Mutations at the interface of a minibinder designed against NolR

The binder covered a largely helical surface of the putative nodulation protein NolR, where an N-terminal helix, a central helix with its adjoining loop, and a C-terminal helix came together. Leucine, isoleucine and valine side chains made much of this surface nonpolar, with charged and polar residues alongside them.

Target sequence: MANPVRLKILSIISNEEIRVSELGERLEISQSALSQHLSILREGGLVVTRREAQSIFYSTGHPGVLKLLRSLKDIYAVPMSE

Starting minibinder, 63 residues: MSEAERKAEEIIDELVELKRSGANPKMIEILIDITVDAFEKNGFSPSFIREFLRRIKRKLEKA

A model of the two together, with the target as the first chain:
């Protein structure tokens, strides 16, 4: 089953640093589901965290990841080829 | 070369560059998974996706 959630996460955090609670609201997924996806992304080094008081913020700053994300977004704009 | 094939080749080149720069192997695997998911979501054929996977794996082994 294809799951685009991790692409959506990376797309959002490539433009801004965001609280995990706000990210869950935007994606309309449970905190548990979001946590699982974020754990995978952290393990691969695709996201970084910053703790501020009782909030955890997520962002990505890896130049190679940002470049690849741009190319992936272009896939959604490419017509299907047969 | 179709636009889809051109974009796939660009993605392959970017992944190879990431590996050559010393990127975490898990990062590469996750990015491949995300790319395959994007192809599937946008209706690309299974044969297109299989060829993409064959090509990227071959190039990563050589990089």
């Amino acid at each position: 089953m294809a799951n685009p959630v991790r692409l959506k996460i990376l797309s959002i955090i490539s433009n801004e640093e965001i609280r995990v609670s706000e990210l869950g609201e935007r994606l309309e997924i449970s905190q548990s589901a979001l946590s699982q996806h974020l754990s995978i992304l952290r393990e691969g080094g695709l996201v970084v965290t910053r703790r501020e008081a009782q909030s955890i913020f997520y962002s990505t700053g890896h130049p190679g990841v940002l470049k690849l994300l741009r190319s992936l977004k272009d896939i959604y704009a490419v017509p299907m080829s047969e | 070369m179709s636009e889809a094939e051109r974009k796939a080749e660009e993605i392959i080149d970017e992944l190879v560059e990431l590996k050559r720069s010393g990127a975490n192997p898990k990062m590469i695997e996750i990015l491949i998974d995300i790319t395959v998911d994007a192809f599937e979501k946008n209706g690309f054929s299974p044969s297109f996706i299989r060829e993409f996977l064959r090509r990227i794996k071959r190039k990563l082994e050589k990089a």

All structures and outcomes described here were computed predictions of the interface, not laboratory measurements. Each mutant was built on and compared with the baseline, the best design up to that point. The starting design, which served as the first baseline, met the target mainly through its helices 1 and 2.

When M27Q/I30V/T35D was made, binding was predicted to be far poorer. In the baseline, binder Met27 lay against target Gly45, Leu46, His62 and Val65, binder Ile30 against target Ile40 and Leu46, and binder Thr35 against target Leu72. The mutant could not be placed reliably. Shortening the isoleucine and putting a carboxylate beside a leucine may both have been costly, but the effects were not separable.

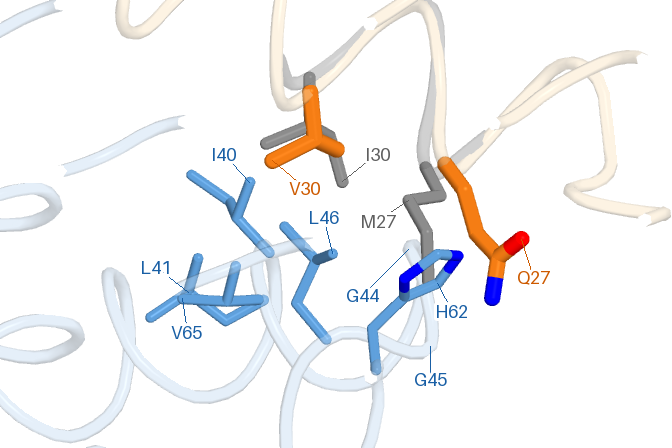
M27Q and I30V near target Ile40, Leu46, His62 and Val65, with old side chains in gray, new ones in orange and target residues in blue. Here and below, any dashes link polar atoms that lie close in one sampled model; the discussion ignores those that don't recur across predictions.

The predicted outcome of I11N/L15A/I34L/E40R was a less stable complex. Binder Ile11 had rested on target Leu68 and Ile75, whereas asparagine kept Ile75 and hydrogen-bonded to target Ser71. Binder Ile34 had fitted against target Arg6 and Leu7, which leucine only grazed. Binder position 15 stayed marginal and position 40 out of contact. Elsewhere, binder Lys7 lost its salt bridge to target Asp74, and binder Glu14 its hydrogen bond to Ser71. Looser nonpolar packing probably contributed.

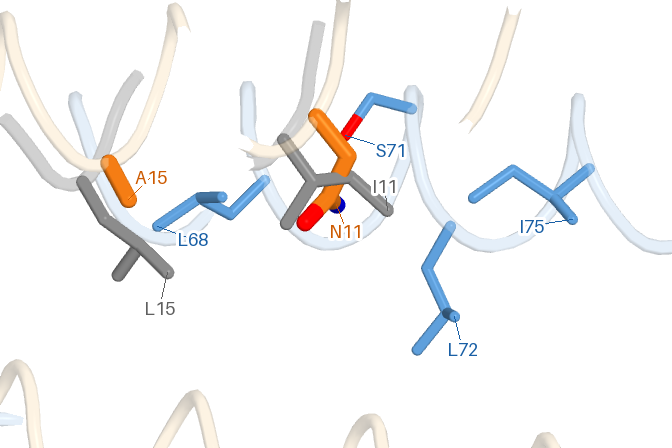
I11N and L15A with target Leu68, Ser71, Leu72 and Ile75.

A4V/M27L/I30H amounted to a large predicted setback. No dependable arrangement of the complex emerged. Binder Ala4 had only brushed target Val78, so the two helix 2 mutations were the likelier causes. Leucine branches where methionine is slender, and histidine brought a polar ring to a position that had faced target Ile40 and Leu46.

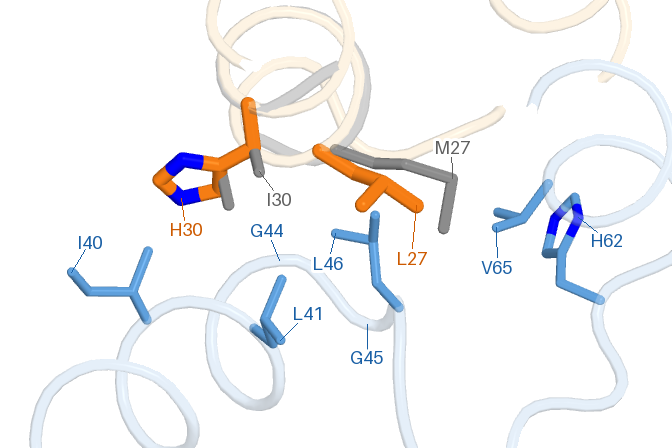
M27L and I30H, superimposed on the baseline pose, with target Ile40, Leu46, His62 and Val65.

The binder with E14Q/M27I/F39A was a far weaker predicted hit than the baseline. Binder Glu14 had lain along target Lys67 and Leu68 and hydrogen-bonded to Ser71, while binder Phe39 had covered target Ile75. The mutant's position on the target was uncertain. Losing the charge near the lysine, removing the aromatic ring or branching binder residue 27 could each have contributed.

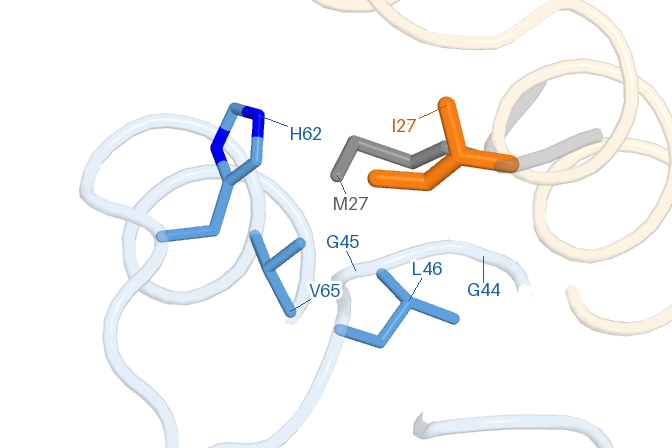
M27I with target Gly44, Gly45, Leu46, His62 and Val65.

With E14W/L18N/D37F, the binder was predicted to rank far below the baseline. Its contacts could not be assigned with confidence. A bulky indole replaced the glutamate that had bonded to target Ser71, and a polar amide replaced the leucine lying on target Gly64, both plausible mismatches. Binder Asp37 had only skimmed target Asn3, which gave little clue to the effect of phenylalanine.

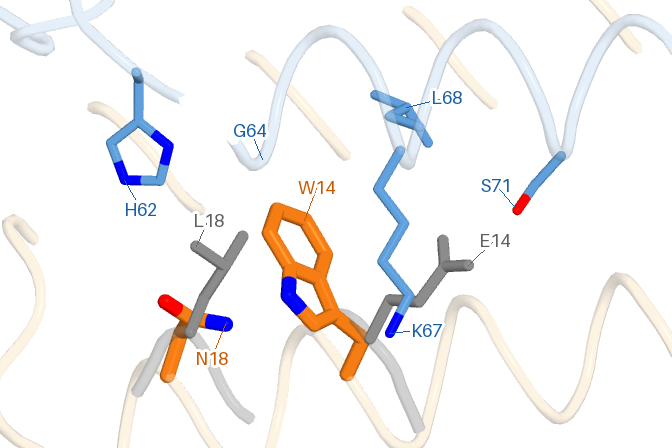
E14W and L18N with target Gly64, Lys67, Leu68 and Ser71.

In the S2Y/L18F/K26D/M27T mutant, modelled recognition of the target was far poorer than in the baseline. No reliable binding mode was found. Binder Lys26 had formed a salt bridge with target Glu43, which aspartate might instead repel, and threonine was probably too short to reach as far as binder Met27. Phenylalanine added bulk at the position facing target Gly64, while binder Ser2 had made no lasting contact.

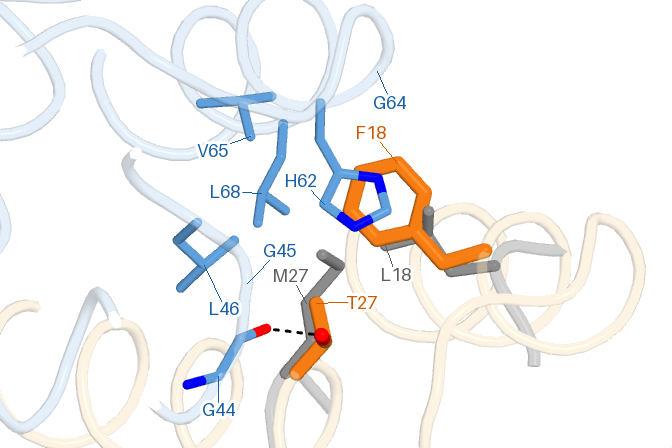
M27T and L18F with target Leu46, His62, Gly64 and Val65.

When E14I/L18H/E40K was made, binding was expected to be poorer. Binder Ile14 still met target Lys67 but lacked the glutamate's contact with Leu68 and its hydrogen bond to Ser71. Binder His18 stayed on target Gly64, and binder Lys40 remained out of contact. Binder Met27 also slipped off target Gly45 and Val65, suggesting that changes in helix 1 could disturb the seating of helix 2.

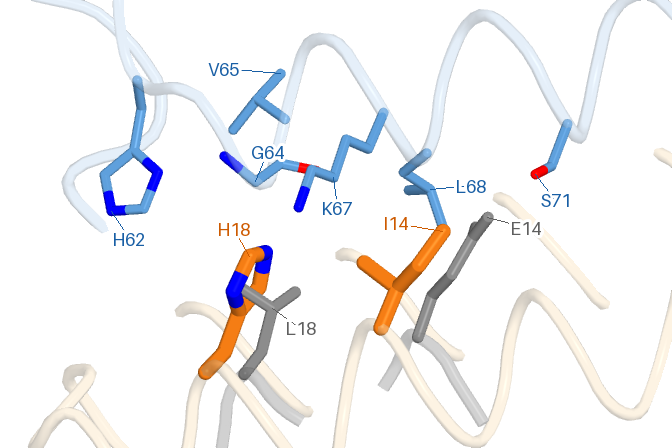
E14I and L18H with target Gly64, Lys67, Leu68 and Ser71.

The computed outcome of E14D/N24E/I34A was destabilization of the complex. Binder Asp14 preserved the glutamate's contacts and added a salt bridge to target Lys67. However, binder Glu24 lost the asparagine's hydrogen bond to the backbone of target Glu43, and binder Ala34 no longer packed against target Arg6 and Leu7. Those losses apparently outweighed any benefit from the new ion pair.

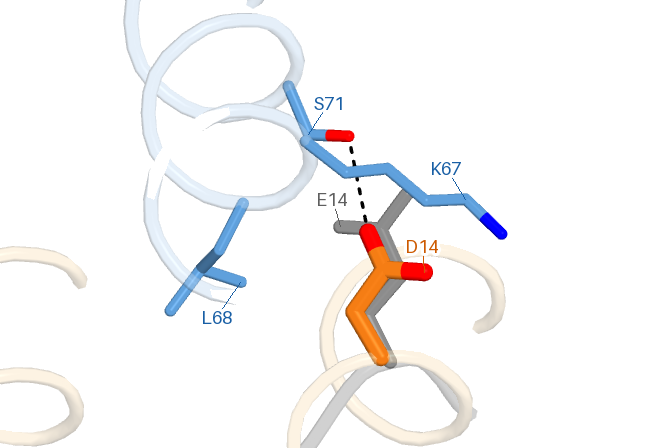
E14D with target Lys67, Leu68 and Ser71.

K26N/M27Q/N42W amounted to a roughly neutral change in the predictions. Binder Asn26 gave up the salt bridge to target Glu43. Binder Gln27 stayed against target Leu46 and His62 and hydrogen-bonded to His62 and the Gly44 backbone, while binder Trp42 reached target Leu72 as well as Tyr76. Gains and losses may have cancelled. Glutamine was thus tolerated in this setting, which pointed toward I30V or T35D in the first mutant. The starting design remained the baseline.

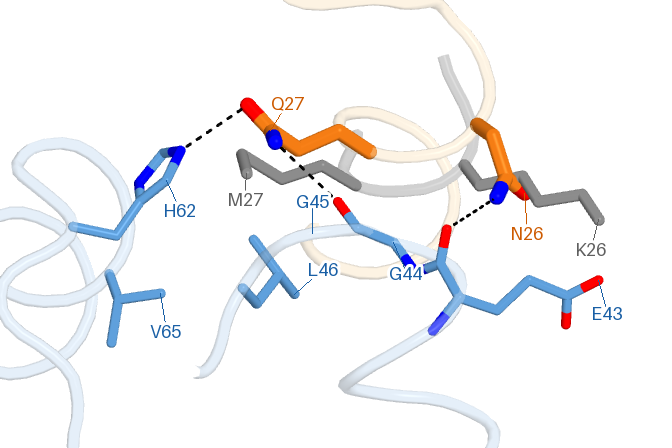
M27Q and K26N with target Glu43, Gly44, Leu46 and His62.

The binder with E10R/E14D/I56L was a stronger predicted hit than the baseline. Binder Glu10 had scarcely reached target Ser71, whereas arginine formed a salt bridge with target Asp74, replacing the one from binder Lys7. Binder Asp14 again paired with target Lys67 while keeping the bond to Ser71, and binder Ile11 gained contact with target Ser71 and Leu72. Binder residue 56, in helix 3, stayed out of contact. Better charge pairing was the likeliest explanation, and all three mutations were carried forward.

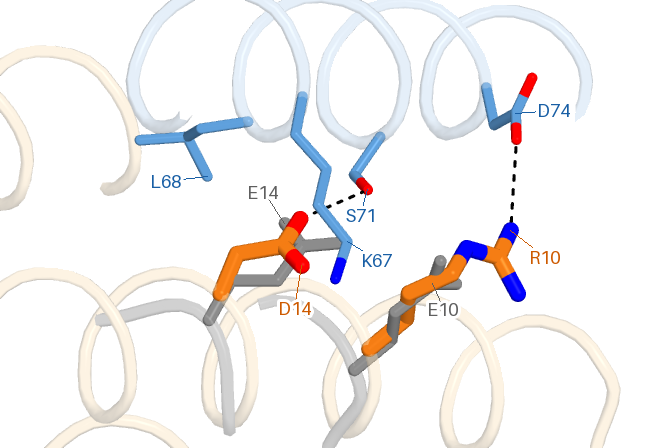
E14D and E10R with target Lys67, Leu68, Ser71 and Asp74.

With I34F/A38F/K41A, the binder was predicted to rank far below the new baseline. Binder Phe34 added target Leu10 and Leu41 to the isoleucine's contacts, and binder Phe38 extended beyond target Tyr76 to Leu7, Leu72 and Ile75. Binder Ala41 largely withdrew from target Ala2, and binder Asp37 left target Pro4. The broader packing did not explain the result, though two added rings may have crowded the interface.

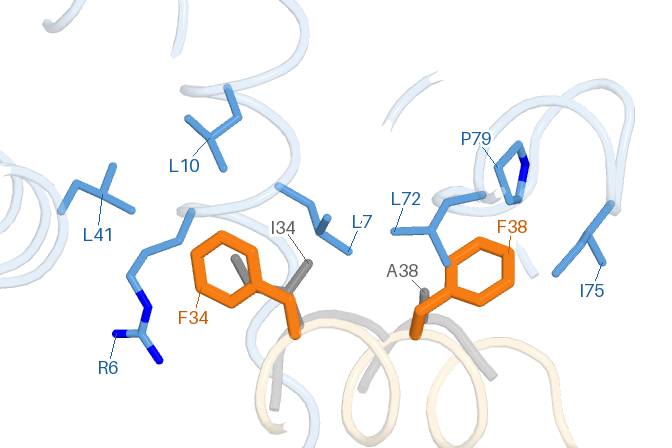
I34F and A38F with target Arg6, Leu7, Leu10, Leu41, Leu72 and Ile75.

In the A4K/K7Q/I34T mutant, predicted recognition was poorer than in the baseline. Binder Lys4 reached target Met80. Binder Gln7 retained the lysine's hydrogen bond to the backbone of target Asp74, but leaned on Ile75 instead of Asp74 and Val78. Binder Thr34 kept target Leu7 and lost Arg6, so a smaller, more polar side chain at this position was a plausible cause.

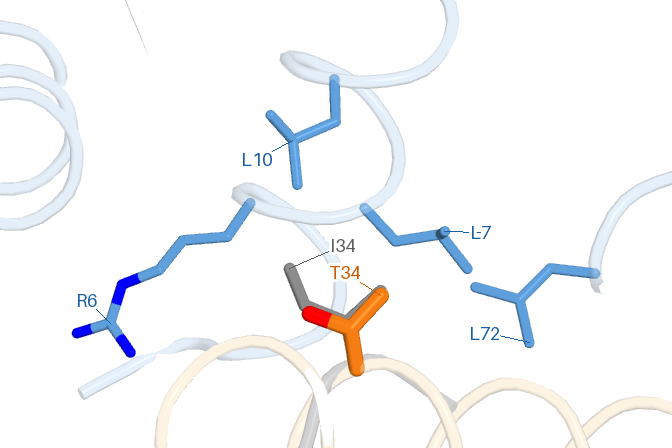
I34T with target Arg6, Leu7, Leu10 and Leu72.

When M27H/I34K/G43I was made, binding was predicted to be far poorer. The mutant had no well-defined placement. Lysine at binder position 34 would have brought a positive charge toward target Arg6 and the nonpolar Leu7, and a rigid histidine may have fitted poorly where methionine had lain between target Leu46 and His62. Binder Gly43 had been only at the fringe of target Met80.

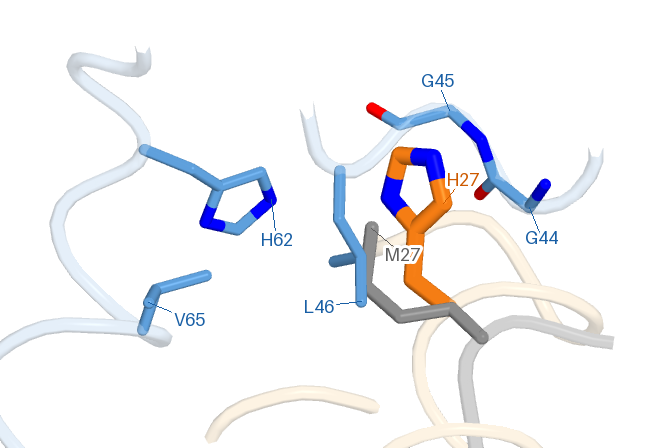
M27H with target Gly44, Gly45, Leu46, His62 and Val65.

The modelled outcome of L18A/N24A/M27R was a much less stable complex. Binder Arg27 hydrogen-bonded to the backbone of target Gly44 and Gly45 and still met Leu46, but abandoned His62 and Val65. Binder Ala18 lost target Gly64, binder Ala24 lost a faint contact with Gly44, and binder Ile11 came away from target Leu68. The new hydrogen bonds apparently could not replace the lost packing.

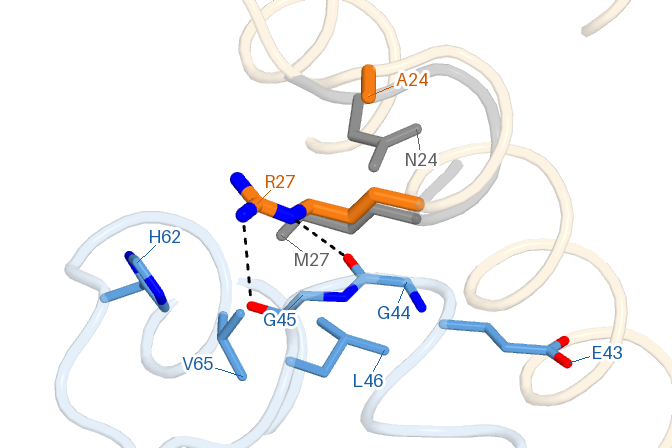
M27R and N24A with target Glu43, Gly44, Gly45, Leu46 and His62.

M27W/I30N/F44I amounted to a large computed setback. The geometry of the complex was left unresolved. Tryptophan may have been too large for the space occupied by binder Met27, and asparagine was probably a poor partner for target Ile40 and Leu46. The binder also lost the Phe44 ring, which had rested on target Ile75 and Met80.

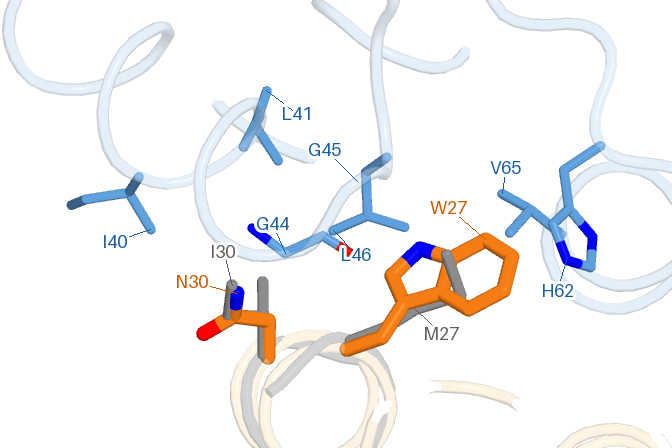
M27W and I30N, superimposed on the baseline pose, with target Ile40, Leu46, His62 and Val65.

The binder with E3L/K7Q/K41D was a stronger predicted hit than the baseline. Binder Leu3 settled on target Val78, which glutamate had hardly reached. Binder Asp41 kept the lysine's contact with target Ala2, added Pro4 and hydrogen-bonded to Tyr76. Nearby, binder Asp37 left Pro4 and formed a salt bridge with target Arg6. Binder Gln7 held the backbone bond to target Asp74 but shed the lysine's packing. Since K7Q had also appeared in a poorer mutant, the other two mutations seemed likelier contributors, although neither was isolated. All three entered the baseline.

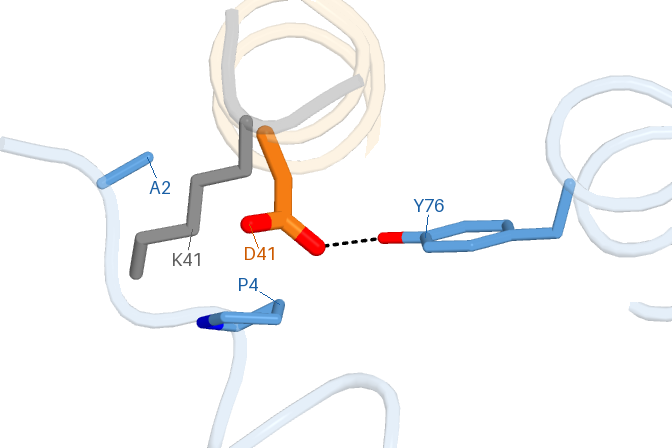
K41D with target Ala2, Pro4 and Tyr76.

With K26H/F39N/E40D/N42F, the binder was expected to rank far below that baseline. Binder Asn39 traded the phenylalanine's packing on target Ile75 for a backbone hydrogen bond to target Tyr76, and binder Phe42 kept Ile75 but lost Tyr76. Binder Asp41 also lost its bond to Tyr76, and binder Leu3 left target Val78. Binder His26 preserved the lysine's contacts, while binder Asp40 made none. Disruption around target Ile75 and Tyr76 was the probable cause.

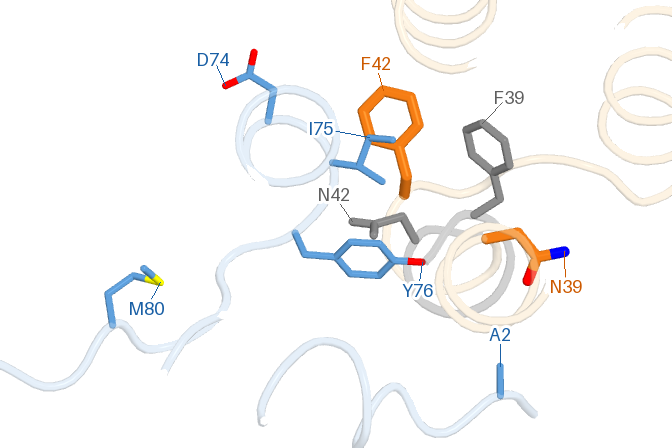
N42F and F39N with target Asp74, Ile75, Tyr76 and Met80.

In the A4R/L18M/S21R/D37E mutant, predicted recognition improved over the baseline. Binder Met18 kept the leucine's contact with target Gly64 and extended to Val65, as a longer, flexible nonpolar chain might. Binder Glu37 maintained the salt bridge with target Arg6, and neither new arginine held a contact. Binder Gln7 and Arg10 gained packing on target Ile75 and Ser71, respectively. Methionine offered the most direct explanation, but it was not tested alone. All four mutations were kept.

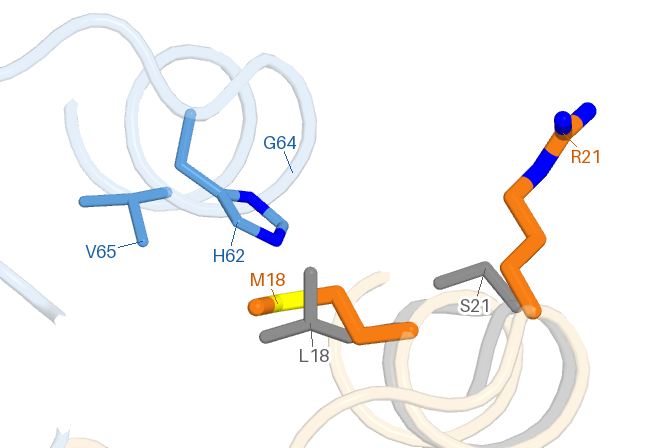
L18M and S21R with target His62, Gly64 and Val65.

This mutant was the best design overall, carrying E3L/A4R/K7Q/E10R/E14D/L18M/S21R/D37E/K41D/I56L. It was predicted to rank far above the starting design, and its interface was modelled with confidence.

Final sequence: MSLRERQAERIIDDLVEMKRRGANPKMIEILIDITVEAFEDNGFSPSFIREFLRRLKRKLEKA

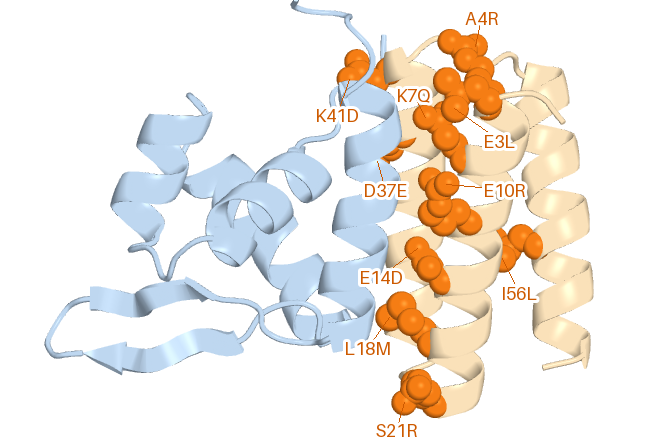
The whole final complex, with the target in pale blue, the binder in pale orange and side chains that differ from the starting design as orange spheres.

Taken together, the predictions favored a closely fitted nonpolar center. Binder Ile11, Leu15 and Leu31 gathered on target Leu68, binder Ile30 on target Ile40 and Leu46, binder Ile34 on target Arg6 and Leu7, and binder Phe39 and Phe44 on target Ile75. Flexible, unbranched side chains appeared to suit binder positions 18 and 27, near target Val65, with methionine favored at both and glutamine tolerated at 27 in one combination. Around this center, the predictions favored complementary polar groups on the binder: arginine at 10 for target Asp74, aspartate at 14 for target Lys67 and Ser71, an acid at 37 for target Arg6, aspartate at 41 for target Tyr76, and a hydrogen-bond donor at 7 for the Asp74 backbone.

The predictions disfavored every mutant that replaced binder Ile11, Ile30, Ile34 or Phe39, removed the acid at 14, placed an acid at 35, or put a branched, aromatic or charged residue at 27. Extra aromatic bulk at binder positions 34 and 38 fared poorly, as did hydrogen bonds gained at the expense of much nonpolar packing. Because mutations were always made in groups, these preferences for individual positions remained inferences.